The target is a bacterial protein of the acyl carrier protein family. The site is largely helical, with adjoining loops, and combines a patch of small hydrophobic side chains with a cluster of glutamates.

The target sequence is: MDDVRARLEQCFLAVFPDLTPAEIPDASPATVEAWDSLANATLVSVIEEEFGVELPMEELAELASFSLLLDHLQSEPNVR

The binder is an antibody Fv, and its starting sequence is: VH: QITLKESGPTLVKPTQTLTLTCTFSGFSLSTSVGRGSWIRQPPGKALEWLASIFRRDDKLYNPSLKSRLTVTKDTSKNQVVLTMTNMDPVDTATYYCARWRIFKGLYWGQGTLVTVSS VL: DIQMTQSPSSLSTSVGDRVTITCRASQDIMSFLAWYQQKPGKAPKLLIYDASTLESGVASRFSGSGSGTDFTFTISSLQPEDVATYFCQQALILRFTFGQGTKLEIK

This is the structural model for those sequences.
Amino acid sequence: MDDVRARLEQCFLAVFPDLTPAEIPDASPATVEAWDSLANATLVSVIEEEFGVELPMEELAELASFSLLLDHLQSEPNVR
Amino acid sequence: QITLKESGPTLVKPTQTLTLTCTFSGFSLSTSVGRGSWIRQPPGKALEWLASIFRRDDKLYNPSLKSRLTVTKDTSKNQVVLTMTNMDPVDTATYYCARWRIFKGLYWGQGTLVTVSS
Amino acid sequence: DIQMTQSPSSLSTSVGDRVTITCRASQDIMSFLAWYQQKPGKAPKLLIYDASTLESGVASRFSGSGSGTDFTFTISSLQPEDVATYFCQQALILRFTFGQGTKLEIK
Repeated sequence: MDDVRARLEQCFLAVFPDLTPAEIPDASPATVEAWDSLANATLVSVIEEEFGVELPMEELAELASFSLLLDHLQSEPNVR
Repeated sequence: QITLKESGPTLVKPTQTLTLTCTFSGFSLSTSVGRGSWIRQPPGKALEWLASIFRRDDKLYNPSLKSRLTVTKDTSKNQVVLTMTNMDPVDTATYYCARWRIFKGLYWGQGTLVTVSS
Repeated sequence: DIQMTQSPSSLSTSVGDRVTITCRASQDIMSFLAWYQQKPGKAPKLLIYDASTLESGVASRFSGSGSGTDFTFTISSLQPEDVATYFCQQALILRFTFGQGTKLEIK
């Protein structure tokens, strides 16, 4: 059941290599200085490939944190 | 079967701009996750990553070469394009494009040798 | 960036011998390590990903192990066709980096 969480943590480490595992659960643009618009696009791309999903463009601004992305992925029926 | 093929000039003069094209076959860049990486290998030397382009047209560049590199994607032609400015003889290398499976590894094109000399 | 250091830089051994190559990452990359074979004049070929998972179609004499910062690539019984340069790659962070390579030759 934590497979989705661990895989999302891997995505965050890939894009933000200076984060510690302890910092990832609370990660957001407000807490991660490197999380600008370019890094956000890269993070979305990595997540989409890892999970085999397309994240909704109209909701991307509302999925702007580790916890919100995790909740979305855990409720998504087509996650690989 | 997905294949990648690099194309472009094999000889350029110092100061010229190099443009290399990677053409994908067996895979569409138009509506699916389109991503590619460029890597080079100088003769007898280690591989050096240059740039990657991802699905949403986001890009990453090797920081030591960032000012000289541009990567773009043309989904209508199923191509990823690398541009490298101000070529110098030290840039002589085999240039590879690669398809990247994030967290796994790379699947490489055959490579193209680019020689930079007067 | 994550520096990858291979050892040895070259190795000369006999057909049938066990070959061991090591790769060290400058920081913890968990299990996100790939191994490649590159024959002269050819593109690199992926052999192993996730430190120990063989890519489809790769001979079972090739294996990999390790996690964290220390990784090992093994050929259990060297064959003539295994003459190549082998190198590792960290696959954790997106600015991926390569080991300098190990040139393997037969005596």

Residues of its heavy chain (HC) and light chain (LC) are numbered sequentially along each chain. All structures are computed, and every statement about binding rests on a prediction for the interface rather than a measurement.

The first mutant carries HC Phe103Gln, and predicted affinity falls steeply from that of the starting design. In CDR-H3, the phenylalanine lies against target Gln10, Cys11, Ala14 and Glu50, spanning two helical segments. The mutant cannot be placed reliably, but a flexible, polar amide is plausibly a poor substitute for the flat, nonpolar ring.

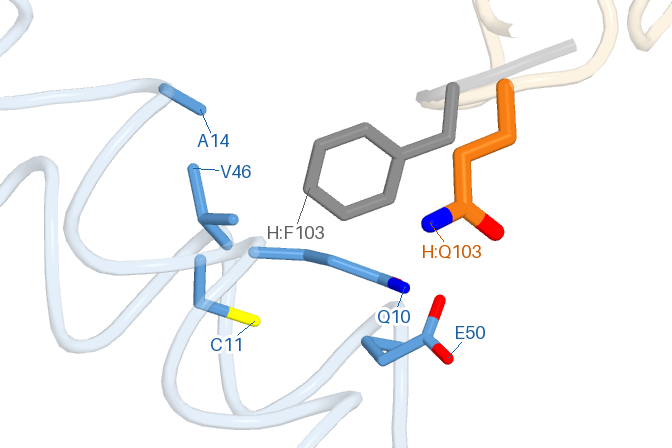
HC Phe103Gln is overlaid on the earlier pose near target Gln10, Ala14 and Glu50, with the old side chain gray, the new one orange and target residues blue. Here and below, any dashes link polar atoms that lie close in one sampled model; the text goes by what most predictions agree on, which may be fewer bonds.

Combining HC Arg35Phe with HC Phe103Met has a strongly negative predicted effect. Besides removing the ring at 103, the pair takes away the CDR-H1 charge that forms a salt bridge with target Glu49. No dependable complex emerges, and this mutant alone cannot apportion the loss.

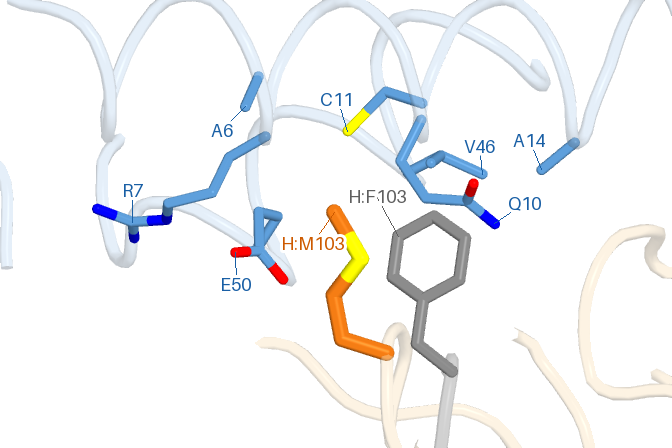
HC Phe103Met is shown near target Gln10, Cys11, Ala14 and Glu50.

With HC Phe103Met alone, computed binding again goes down sharply, so this mutation is damaging even with HC Arg35 intact. The new contacts are uncertain, but since methionine is also hydrophobic, the result suggests that shape matters as well as nonpolar character.

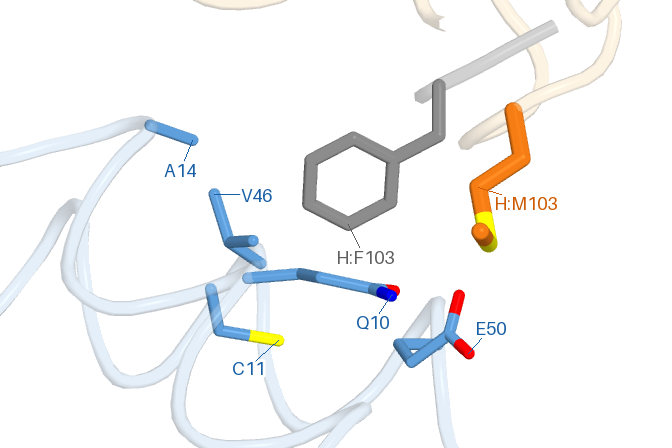
HC Phe103Met is laid onto the earlier pose beside target Gln10, Ala14 and Glu50.

The LC Leu94Met mutant comes out far behind in the prediction. This CDR-L3 leucine makes a backbone-to-backbone hydrogen bond with target Ala14 and nestles against Ala14, Val15 and Val46. Methionine could in principle keep that bond, so the likelier difficulty is the fit of its longer, unbranched side chain, although the model is too uncertain to show this.

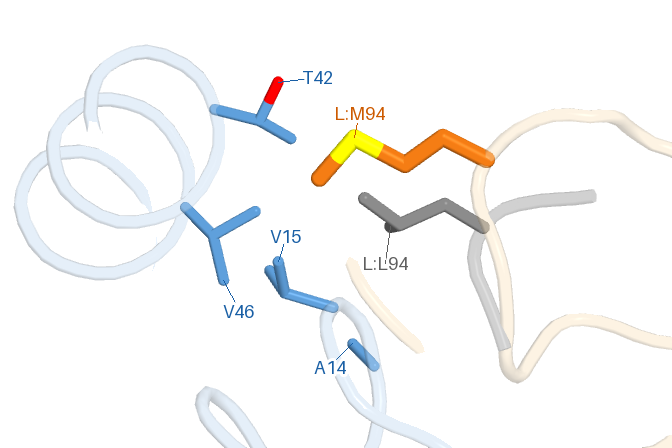
LC Leu94Met appears with target Ala14, Val15, Thr42 and Val46.

HC Phe103Leu is heavily disfavored by the calculation, which settles on no clear binding arrangement. Leucine is compact and nonpolar, but it probably lacks the breadth with which phenylalanine reaches from target Gln10 to Glu50.

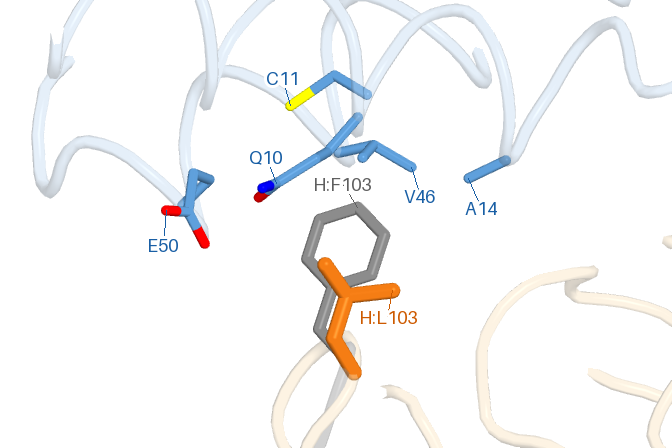
HC Phe103Leu is superimposed on the earlier pose with target Gln10, Ala14 and Glu50.

When HC Phe54Thr accompanies HC Ile102His, predicted affinity falls a long way. In the current lead, HC Phe54 of CDR-H2 rests on target Ser45, while HC Ile102 contacts target Val46 and Glu49 and hydrogen-bonds to the latter through its backbone. Both replacements are more polar and may weaken this packing, but without a trustworthy structure or single mutants, neither can be blamed alone.

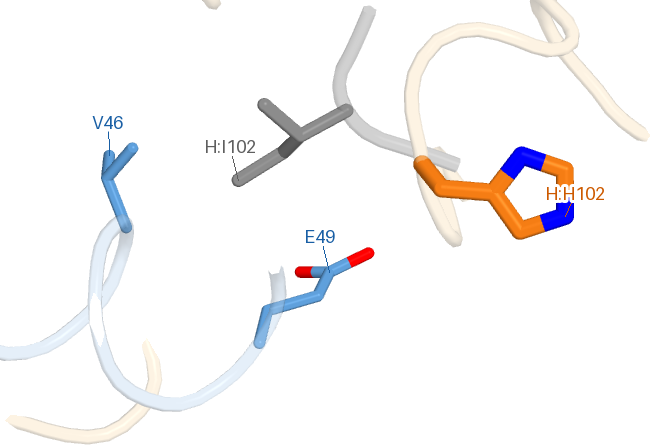
HC Ile102His is overlaid on the earlier pose next to target Val46 and Glu49.

For HC Phe103Tyr, the predicted effect is strongly negative. The ring survives and only a hydroxyl is added, yet the complex is no longer modelled with confidence. Taken with glutamine, methionine and leucine, this suggests a spot that suits an aromatic ring but has little room, or no partner, for a polar tip.

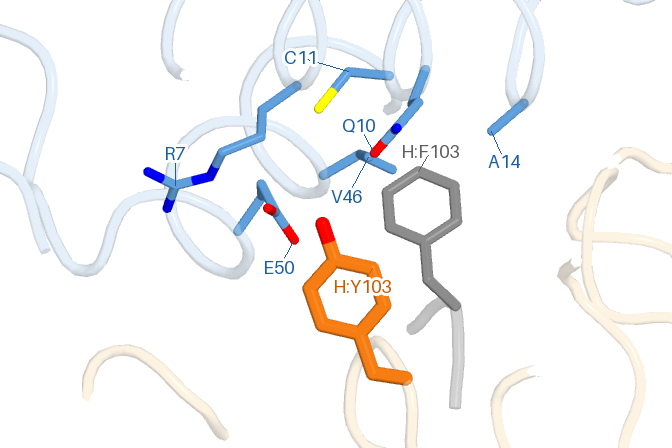
HC Phe103Tyr is set on the earlier pose among target Arg7, Gln10, Cys11 and Glu50.

Pairing HC Trp100Phe with HC Phe103Met sends computed binding far down. The CDR-H3 tryptophan only grazes target Glu49, and the mutant's contacts are unresolved. Because HC Phe103Met causes a large loss by itself, little can be learned here about position 100.

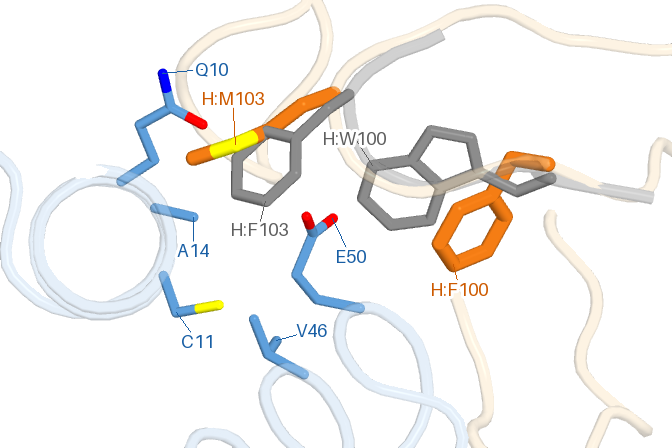
HC Phe103Met and HC Trp100Phe are shown with target Gln10, Ala14 and Glu50.

The mutant bearing HC Arg35His and HC Phe54Val comes out far behind the current lead, still the starting design, in the prediction. Histidine is shorter than arginine and mostly neutral, making the salt bridge to target Glu49 unlikely, and valine offers target Ser45 less surface than phenylalanine. Either could contribute, and no reliable geometry is available to distinguish them.

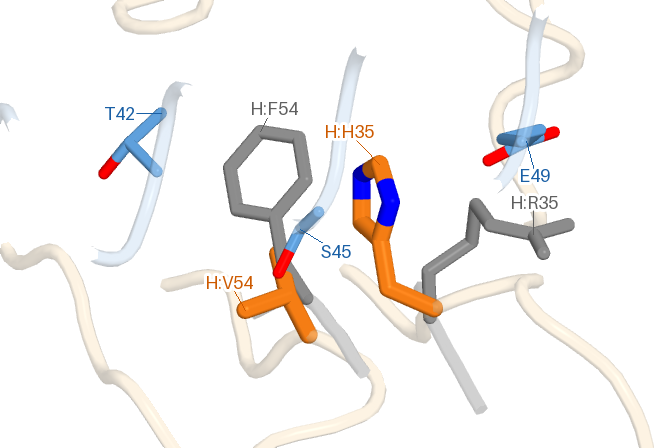
HC Arg35His and HC Phe54Val appear beside target Thr42, Ser45 and Glu49.

With HC Gly34Glu and HC Arg35Pro together, predicted affinity rises, and this mutant becomes the current lead. The contacts do not explain the gain. The glycine has no stable target contact, its replacement brings a like charge near target Glu49, and proline exchanges the salt bridge for a faint touch. A change in the shape or stiffness of CDR-H1 is possible, but neither mutation is tested alone.

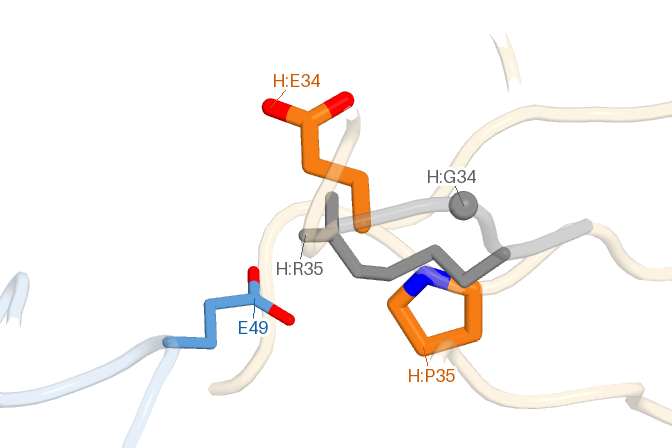
HC Gly34Glu and HC Arg35Pro are drawn with target Glu49.

On this background, LC Ile93Ala is favored by the calculation and is carried forward. Alanine keeps the contact that isoleucine makes with target Pro17. Nearby, LC Gln27 gains a hydrogen bond to the Pro17 backbone and LC Leu92 meets target Leu13, while HC Asp58 loses its packing against target Thr42. The smaller side chain may let the light-chain loops settle closer to the target.

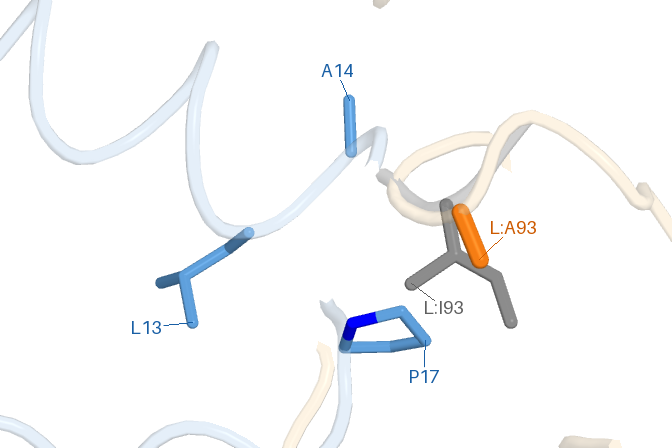
LC Ile93Ala is shown with target Leu13, Ala14 and Pro17.

Introducing HC Asp58Tyr with LC Leu92Ile makes computed binding go down sharply. In the current lead, the CDR-H2 aspartate touches target Ala41 and hydrogen-bonds to Thr42 and Ser45, and the leucine lies against target Leu13. A bulky tyrosine could disrupt those bonds, and a β-branched isoleucine could alter the packing. The mutant has no well-defined placement, and the two effects remain unseparated.

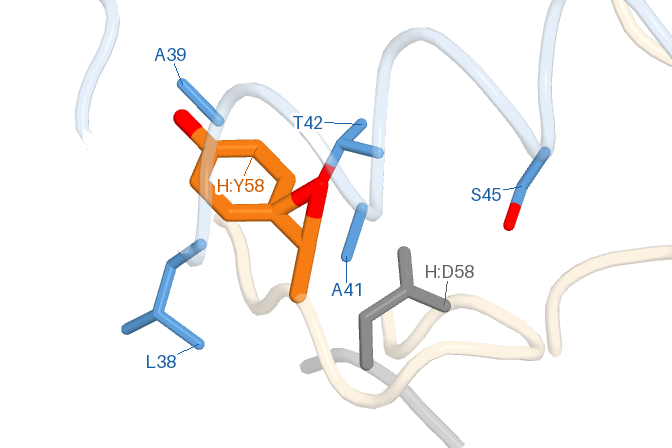
HC Asp58Tyr appears near target Leu38, Ala41, Thr42 and Ser45.

HC Pro35Arg combined with HC Trp100His has a positive predicted effect, and both mutations enter the current lead. Each position only brushes target Glu49 before and after, so the returning arginine does not recover its salt bridge. Elsewhere, HC Glu34 no longer sits close to Glu49, LC Met30 gains contact with target Gln10, and HC Phe103 loses contact with target Val46. Relief of charge repulsion may help, but neither mutation can be credited individually.

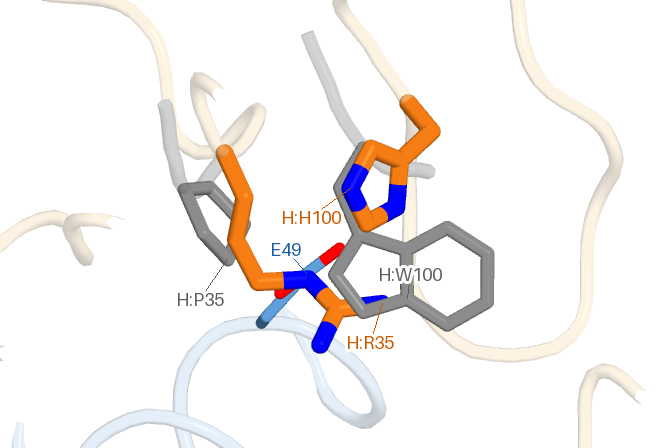
HC Pro35Arg and HC Trp100His are shown alongside target Glu49.

For HC Arg56Val with HC Arg101His, predicted affinity falls. HC Arg56 forms a salt bridge with target Glu48, lies against Val44 and hydrogen-bonds to the Leu55 backbone, whereas valine merely skims Ala41 and Ser45. HC Arg101 engages target Glu49 through a salt bridge and a hydrogen bond to its backbone, while histidine hardly reaches it. The bridge from HC Arg55 to target Glu54 also disappears. Together, these losses suggest that the acidic patch favors long, positively charged side chains.

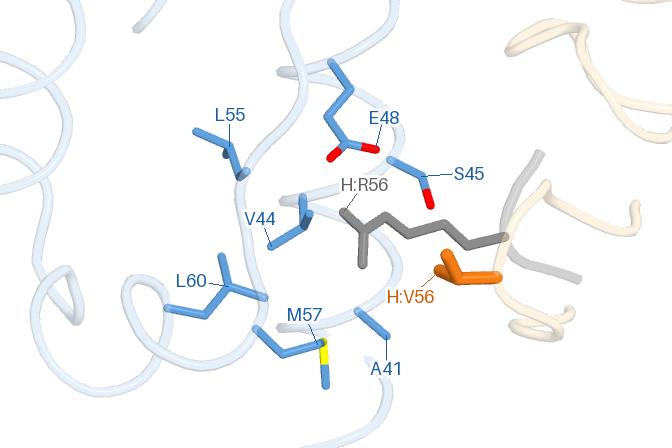
HC Arg56Val is drawn with target Ala41, Val44, Ser45, Glu48 and Leu55.

Placed in the current lead, HC Phe103Met is strongly disfavored by the calculation. Here the new contacts can be read: methionine keeps target Gln10 but loses Ala14 and Glu50. Added packing by HC Phe54, Arg56 and Arg101, on target Val46, Glu48 and Glu49 respectively, does not compensate. This supports the inference that the ring matters because it spans both helical segments.

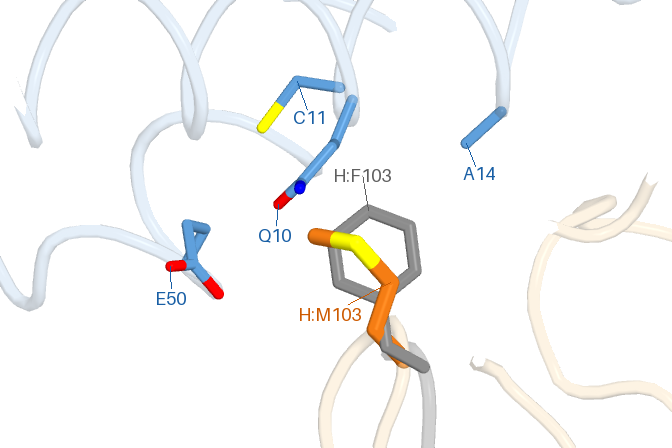
HC Phe103Met is shown with target Gln10, Cys11, Ala14 and Glu50.

The best design overall is therefore the one reached with HC Pro35Arg and HC Trp100His. It differs from the start by HC Gly34Glu, HC Trp100His and LC Ile93Ala, comes out far ahead of it in the prediction, and has a confidently modelled interface.

Its sequence is: VH: QITLKESGPTLVKPTQTLTLTCTFSGFSLSTSVERGSWIRQPPGKALEWLASIFRRDDKLYNPSLKSRLTVTKDTSKNQVVLTMTNMDPVDTATYYCARHRIFKGLYWGQGTLVTVSS VL: DIQMTQSPSSLSTSVGDRVTITCRASQDIMSFLAWYQQKPGKAPKLLIYDASTLESGVASRFSGSGSGTDFTFTISSLQPEDVATYFCQQALALRFTFGQGTKLEIK

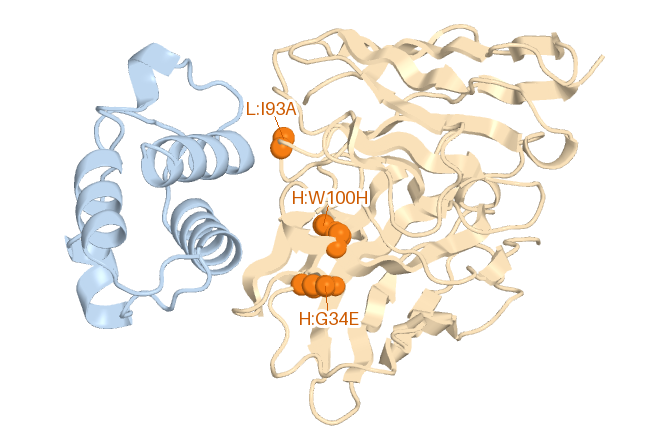
The whole final complex shows the target in pale blue and the binder in pale orange, with side chains that differ from the start as orange spheres.

Against this target, the predictions favor closely fitted hydrophobic residues on the helices: phenylalanine at HC 103 across target Gln10, Ala14 and Glu50, and leucine at LC 94 on target Ala14 and Val46. They also favor a small side chain at LC 93 beside target Pro17. Arginines at HC 55, 56 and 101 complement target Glu48, Glu49 and Glu54, while HC Phe54, HC Ile102 and LC Leu92 add packing and HC Asp58 hydrogen-bonds to target Ser45. The case for these arginines and supporting residues rests on modelled contacts and paired mutations, so it is less direct. The changes to avoid are substitutions at HC 103, even tyrosine, methionine at LC 94, joint removal of the arginines at HC 56 and 101, and paired changes that disturb the supporting contacts.